Mutating a minibinder against a GCN5 family acetyltransferase

The starting design was a helical minibinder of 86 residues, sitting with its second and third helices against a GCN5 family acetyltransferase from Endozoicomonas. All structures and outcomes here were computed, and none was measured.

Target sequence, possibly one domain of the protein: MTEKKTQITTIWYLVMTSPSELIKKPLPDKGFEVRECSEKLFEYNRFLYEFVGRHWEWTDKLSWSEQQWQDYSESENLRTWVLYKSGSPAGYFELQKKSDGVIELAYFGLAKPFIGQGLGGGFLSNAIEEAWSWGASKVQVNTCSLDHPGALANYQARGFQIERTEECA

Starting design: QDLEAYGFSEEDAKTFRDLLGALADLAEDFEPEQFAQVMLENLQFFRDIISHEKFVEFIEENAEELKKNYGAEGVELVLEALRAQQ

This is the structural model for those sequences.
Amino acid sequence: MTEKKTQITTIWYLVMTSPSELIKKPLPDKGFEVRECSEKLFEYNRFLYEFVGRHWEWTDKLSWSEQQWQDYSESENLRTWVLYKSGSPAGYFELQKKSDGVIELAYFGLAKPFIGQGLGGGFLSNAIEEAWSWGASKVQVNTCSLDHPGALANYQARGFQIERTEECA
Amino acid sequence: QDLEAYGFSEEDAKTFRDLLGALADLAEDFEPEQFAQVMLENLQFFRDIISHEKFVEFIEENAEELKKNYGAEGVELVLEALRAQQ
Repeated sequence: MTEKKTQITTIWYLVMTSPSELIKKPLPDKGFEVRECSEKLFEYNRFLYEFVGRHWEWTDKLSWSEQQWQDYSESENLRTWVLYKSGSPAGYFELQKKSDGVIELAYFGLAKPFIGQGLGGGFLSNAIEEAWSWGASKVQVNTCSLDHPGALANYQARGFQIERTEECA
Repeated sequence: QDLEAYGFSEEDAKTFRDLLGALADLAEDFEPEQFAQVMLENLQFFRDIISHEKFVEFIEENAEELKKNYGAEGVELVLEALRAQQ
């Protein structure tokens, strides 16, 4: 058996420590709306994870039971927003409140049909604003080399800074 | 341009090209010094897999096109930083 090549996965740990560090970008005026899922419905979070995550190979929750999904999605420390295009879901993000006032952007992504339309910066700007409005002392996000090739740069363009880097095999 | 001549596998060349495109789309969001740092950070993986020398050769041989896509000052700062790492 021949190993085709060694995969090196890089994980970037990114932080924003002040609301003034946000470099905001607007969403286009083309029927896009960002709305919070104020009613806790774990089935919708599972759908969004699978719908968006399919393209990005999100796998960490694929084997979760319904009880695990319910416990995660219906926690008071998790809030979910969806980007809608004229009523259809185009992407979503989850904010997770940590114990020390840190708010993590736990998931953030666009569904495949909406990638490449200039939406990433504006949608990310909304997520960061919601984190600060929720009372964050610090906003954090992690991304890896297996995500969209421009993900790290997109976070940096909005004002995130690399706090540390890890390499994993 | 033939990225495989610099030592990229076909798969890595595709990913590298996609990343260069994404950086070009974001270049206007950064000041030139900031962009140079961001470019080097985002391209670190590829600098490691082909060698520092081949990566510098790529940037130098494609400098005119890169300056058109990213801005001349930013690309010059990238080259300056790469040469200082020898």

Along binder helix 2, Glu11 formed a salt bridge with target Lys5, Asp18 and Leu19 lay against target Pro149, Leu26 covered target Ala153 and Asn154, and Asp29 paired with target Lys25 and Arg158. Phe30, in the following loop, rested on target Gln156 and Ala157. From helix 3, Val38 touched target Gln156, while Glu41 and Asn42 hydrogen-bonded to it. Binder Asp48 sat near the like charge of target Glu167.

1. Asp29Pro was predicted to bind far more weakly than the starting design. The aspartate had formed salt bridges with target Lys25 and Arg158, and the mutant could not be placed reliably on the target. Proline removes the charge and can distort a helix, so either effect may have contributed.

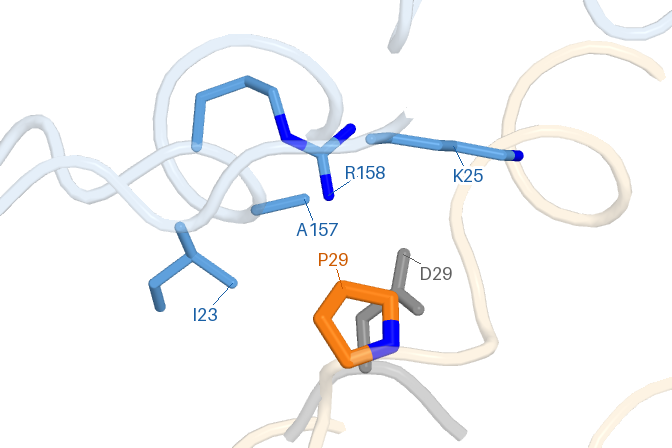
Asp29Pro near target Lys25 and Arg158, with the old side chain in gray, the new one in orange and target residues in blue. Only one of the repeated predictions is pictured each time, with dashes for its possible hydrogen bonds; only those that persist from model to model count as bonds in the text.

2. With Leu23Tyr/Val38Leu, predicted affinity fell sharply. Leu23 had grazed target Ala153 and Val38 had rested on target Gln156, but no convincing complex emerged with the larger side chains. Crowding was plausible, although this design could not show which mutation was responsible.

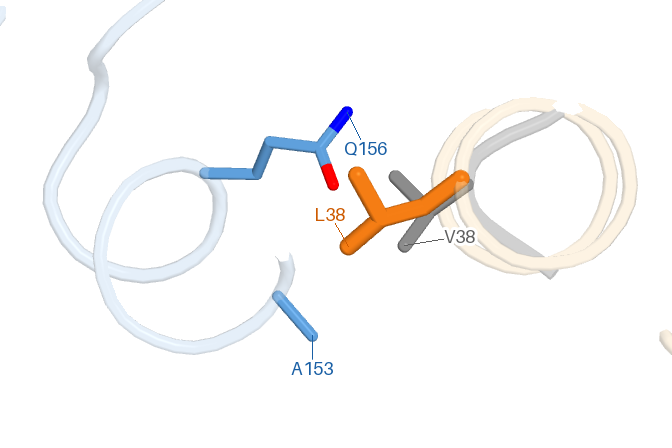
Val38Leu, overlaid on the earlier design's pose, with target Ala153 and Gln156.

3. Val38Ser was computed to be strongly unfavorable. With a small polar group replacing the valine against target Gln156, the binder's position became uncertain. This suggested a need for nonpolar bulk at this spot.

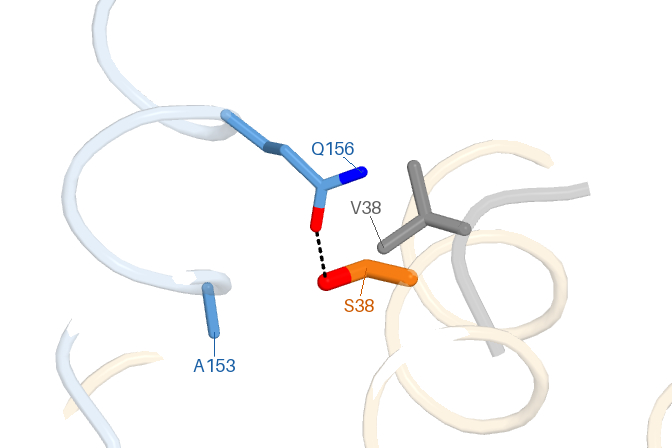
Val38Ser beside target Ala153 and Gln156.

4. Asp12Gly was expected to give a weaker binder. Neither residue made lasting contact with the target, so the contacts did not explain the loss. Glycine's flexibility may have loosened helix 2.

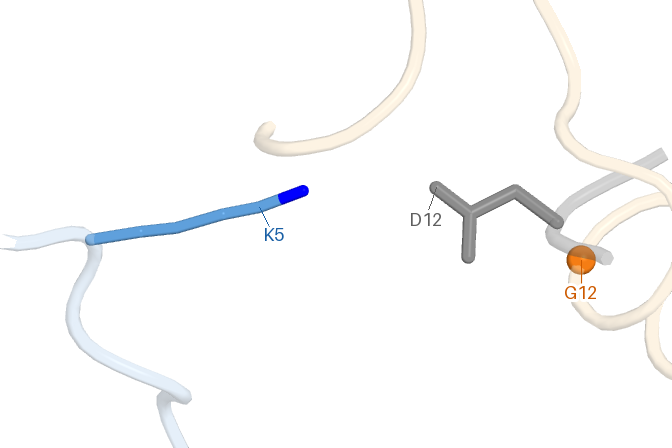
Asp12Gly, shown with target Lys5.

5. Leu23Ala was predicted to be very harmful. The leucine had only brushed target Ala153, yet the alanine design had no well-defined binding position. Leu23 may have supported the binder's own helix packing, which a methyl group would do poorly.

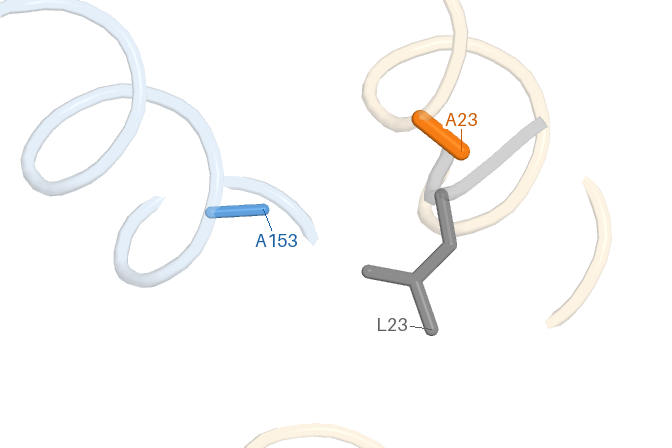
Leu23Ala near target Ala153.

6. Gln44Arg/Phe45Pro was predicted to bind more tightly and became the working design. Gln44 had lacked a consistent partner, whereas Arg44 formed a salt bridge with target Glu167. Phe45 had just reached target Ile8, while the compact proline ring settled against target Trp12 and Ser145. Binder Glu41 also came against target Trp12, hydrogen-bonding there instead of to target Gln156. Either the charge pair or the closer fit could have produced the gain.

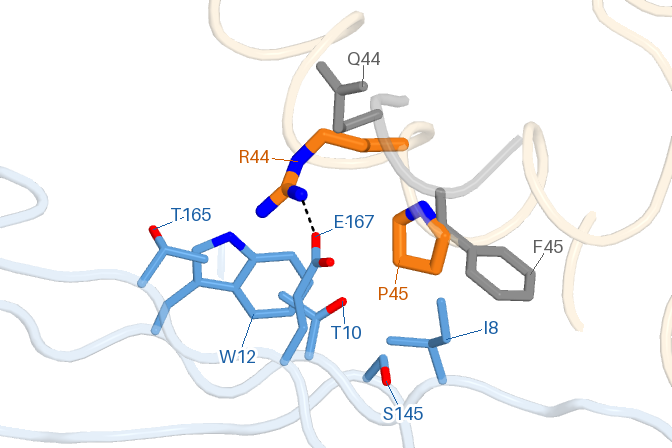
Gln44Arg/Phe45Pro with target Ile8, Trp12, Ser145 and Glu167.

7. Leu26Val raised predicted affinity and was carried into the working design. Leucine had lain over target Ala153 and Asn154, and valine met target Ala157 instead. Elsewhere, binder Thr15 gained contact with target Pro149, and binder Asp48 with target Ile8. The shorter side chain may have let both helices seat more closely.

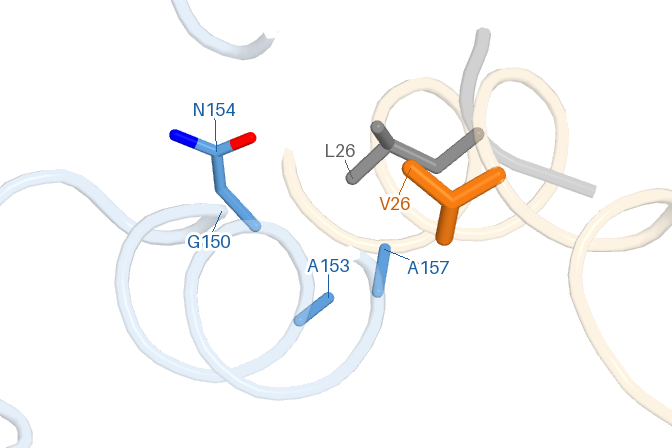
Leu26Val beside target Ala153, Asn154 and Ala157.

8. Arg44Gln, a reversion, left predicted affinity about the same, and Arg44 was retained. Arginine had touched target Thr165 and paired with target Glu167, which glutamine scarcely reached. Binder Glu41 gave up target Trp12 and Thr165 and regained its hydrogen bond to target Gln156. The salt bridge thus looked dispensable, pointing to Pro45 as the likelier source of the gain in design 6.

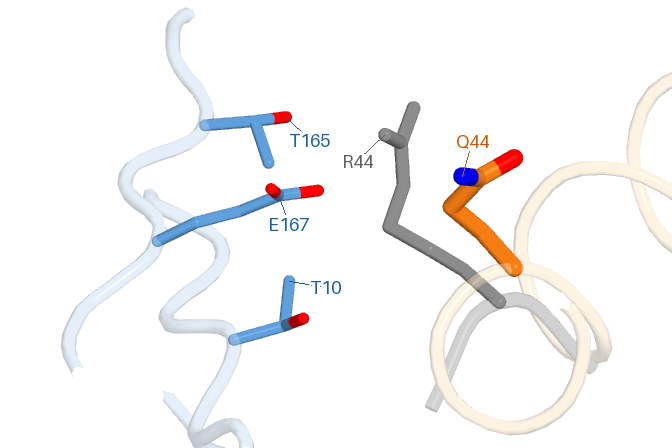
Arg44Gln with target Thr10, Thr165 and Glu167.

9. Val38Tyr/Ile49Tyr was expected to be a much weaker binder. Val38 had sat against target Gln156, Ile49 had made no regular contact, and the double mutant could not be positioned with confidence. An aromatic ring may have been too large at position 38, but the two mutations were not separated.

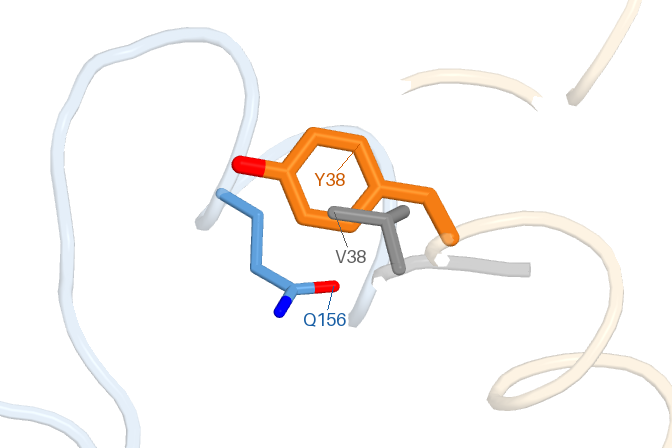
Val38Tyr next to target Gln156.

10. Asp2Glu/Ile49Leu was predicted to be harmless but offered no gain, and it was not kept. Neither position engaged the target steadily before or after these conservative changes. Binder Asp48 lost its contact with target Ile8 at no apparent cost.

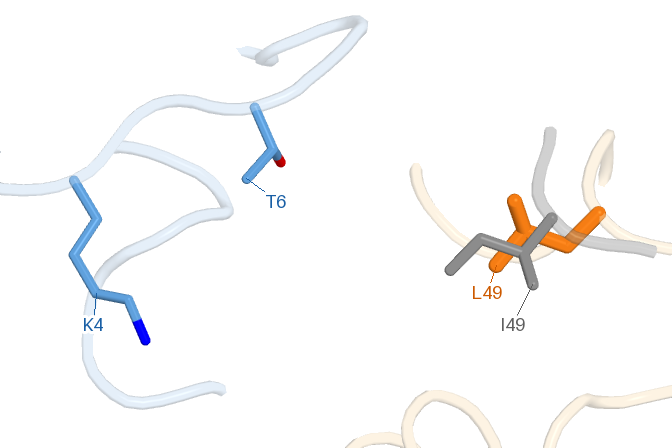
Ile49Leu, shown with target Lys4 and Thr6.

11. Phe30Trp caused a large drop in predicted affinity. Both rings lay against target Gln156 and Ala157, so the contacts gave no clear explanation. The larger indole may have fitted awkwardly between the binder loop and the target helix.

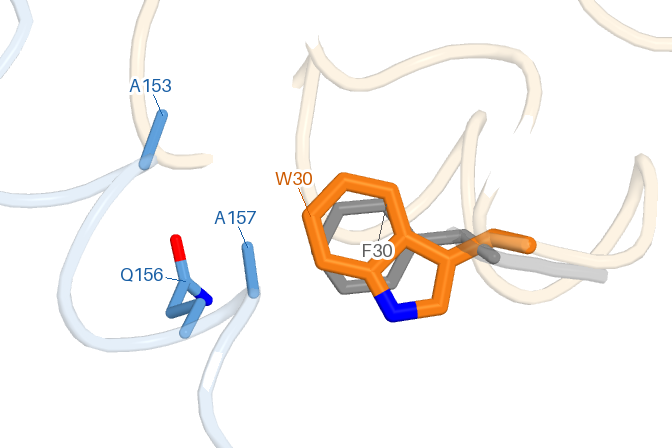
Phe30Trp with target Ala153, Gln156 and Ala157.

12. Ala22Arg was computed to be highly unfavorable. Alanine had lightly touched target Gly150, whereas arginine lay against target Trp56 and Gly150 and hydrogen-bonded to the backbone of target Pro149. Meanwhile, binder Glu41 lost its hydrogen bond to target Thr165. Accommodating a long, charged side chain here probably cost more than its new contacts returned.

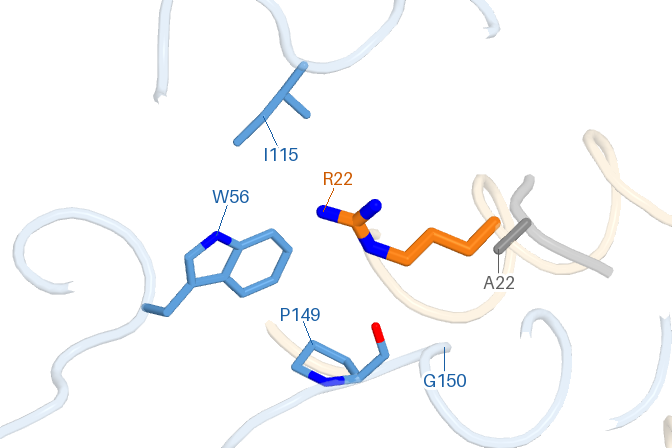
Ala22Arg among target Trp56, Ile115, Pro149 and Gly150.

13. Glu41Asp/Asp48His was expected to be a stronger binder and became the working design. The shorter Asp41 traded hydrogen bonds with target Trp12 and Thr165 for one with target Gln156, while staying against target Ile162. His48 kept the contact with target Ile8 and hydrogen-bonded to target Glu167, where two acids had previously faced each other. Relief of that repulsion was a reasonable explanation, though neither mutation was tested alone.

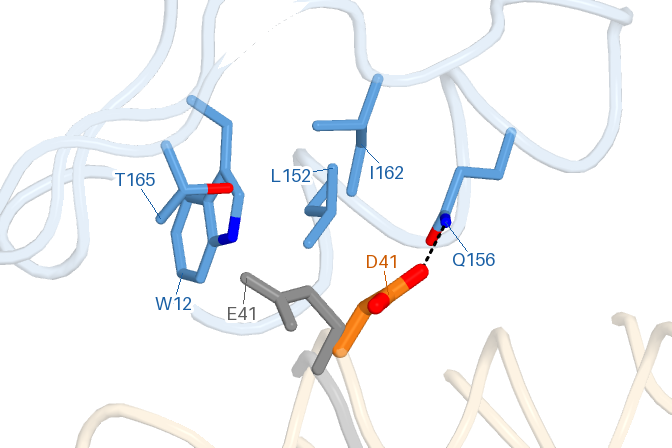
Glu41Asp with target Trp12, Gln156, Ile162 and Thr165.

14. Asn42Tyr was predicted to bind much more weakly. Asparagine had nestled against target Leu152 and Ala153, hydrogen-bonding to the latter's backbone and to target Gln156. No dependable arrangement was found with tyrosine, whose ring probably could neither fit the space nor reproduce those bonds.

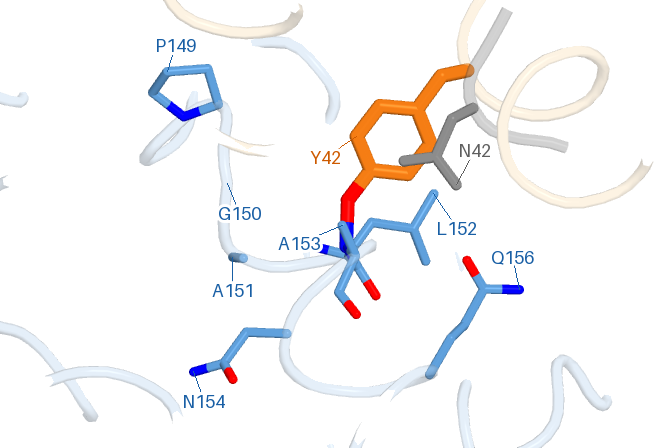
Asn42Tyr beside target Leu152, Ala153 and Gln156.

15. For Thr15Met/Asp41Leu, predicted affinity fell steeply. Met15 kept threonine's contact with target Pro149 and added target Leu146. Leu41 touched target Leu152 and Ile162 but could not make aspartate's hydrogen bond to target Gln156. The binder shifted, bringing its Ala22 against target Gly150 and its Val26 and Val38 against target Ala153, while its Asn42 lost the hydrogen bonds to target Ala153 and Gln156. The added nonpolar contact apparently did not make up for the disrupted polar network.

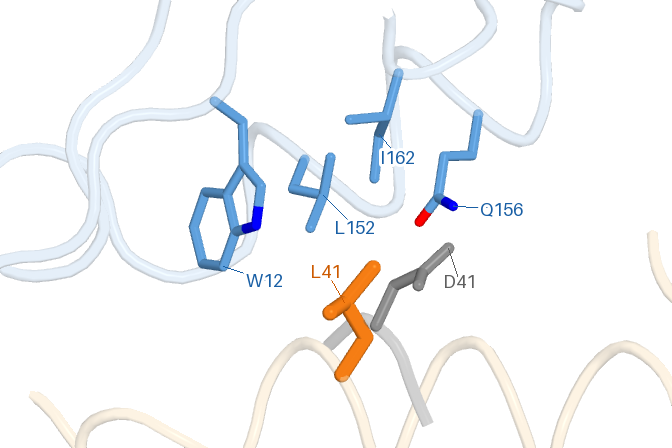
Asp41Leu with target Trp12, Leu152, Gln156 and Ile162.

16. Val38Leu, this time alone, was computed to be unfavorable. Leucine still met target Gln156, but binder Phe30 lost contact with that residue, and binder Asp29 lost its salt bridge to target Arg158. The extra bulk may have nudged the loop and the end of helix 2 away.

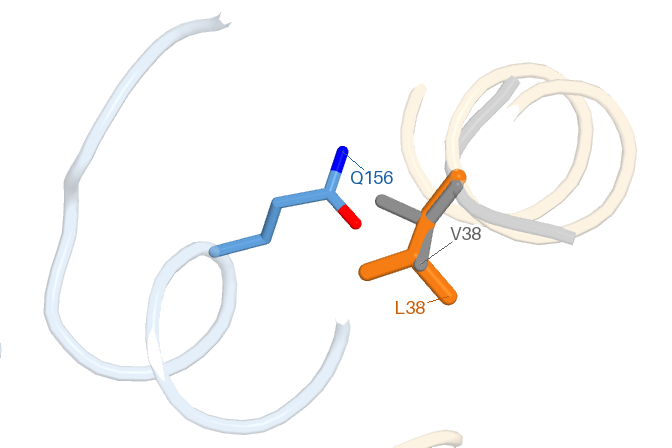
Val38Leu next to target Gln156.

17. Leu23Met/Arg47Gln was predicted to bind about as tightly as the working design and was not adopted. Methionine skimmed target Ala153 as leucine had, and position 47 had no stable target partner in either form. Taken with design 5, this suggested that position 23 needed a nonpolar side chain of roughly leucine's size.

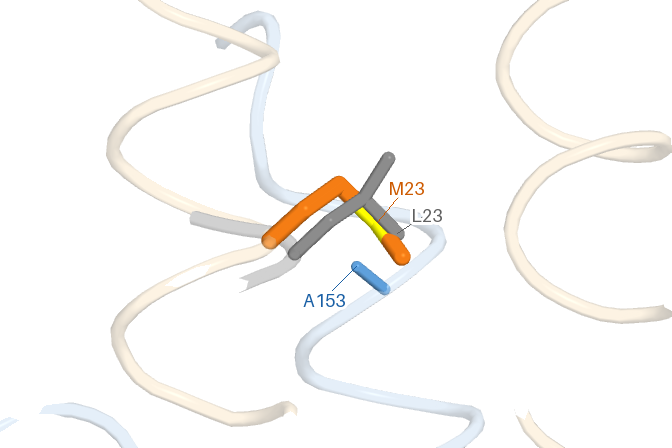
Leu23Met near target Ala153.

The best design overall was design 13, carrying Leu26Val/Glu41Asp/Gln44Arg/Phe45Pro/Asp48His. It was predicted to bind far more tightly than the starting design, and its interface was modelled with confidence.

Final sequence: QDLEAYGFSEEDAKTFRDLLGALADVAEDFEPEQFAQVMLDNLRPFRHIISHEKFVEFIEENAEELKKNYGAEGVELVLEALRAQQ

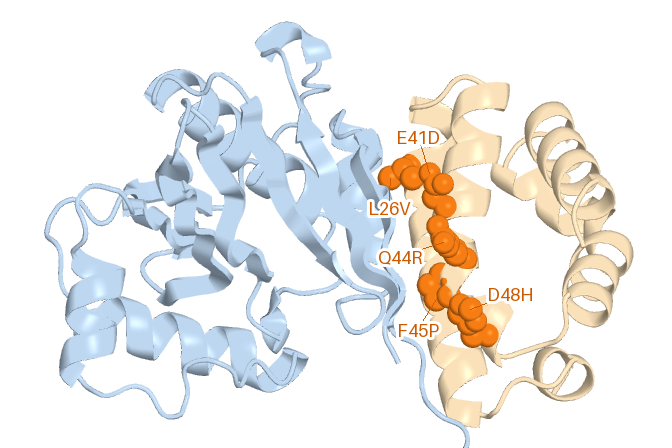
The whole final complex, with the target in pale blue, the binder in pale orange and the side chains that differ from the start as orange spheres.

The predictions favored a close fit around the target helix bearing Ala153, Gln156 and Ala157. At its center, binder Asn42 and Asp41 supplied short hydrogen-bonding side chains, flanked by valines at 26 and 38 and phenylalanine at 30. Binder Asp29 paired with target Arg158, while binder Thr15, Asp18 and Leu19 covered target Pro149. Toward the target's strands, the preferred combination placed a compact proline at 45 against target Trp12 and a hydrogen-bonding histidine, in place of an acid, at 48 beside target Glu167. Binder position 44 accepted arginine or glutamine.

The predictions also favored keeping binder position 22 small and position 23 leucine-sized. They argued against enlarging residues 30, 38 or 42, putting serine at 38, or introducing glycine at 12 or proline at 29 in helix 2. Extra contacts did not by themselves raise predicted affinity, particularly when they came with a loss of the hydrogen bonds to target Gln156.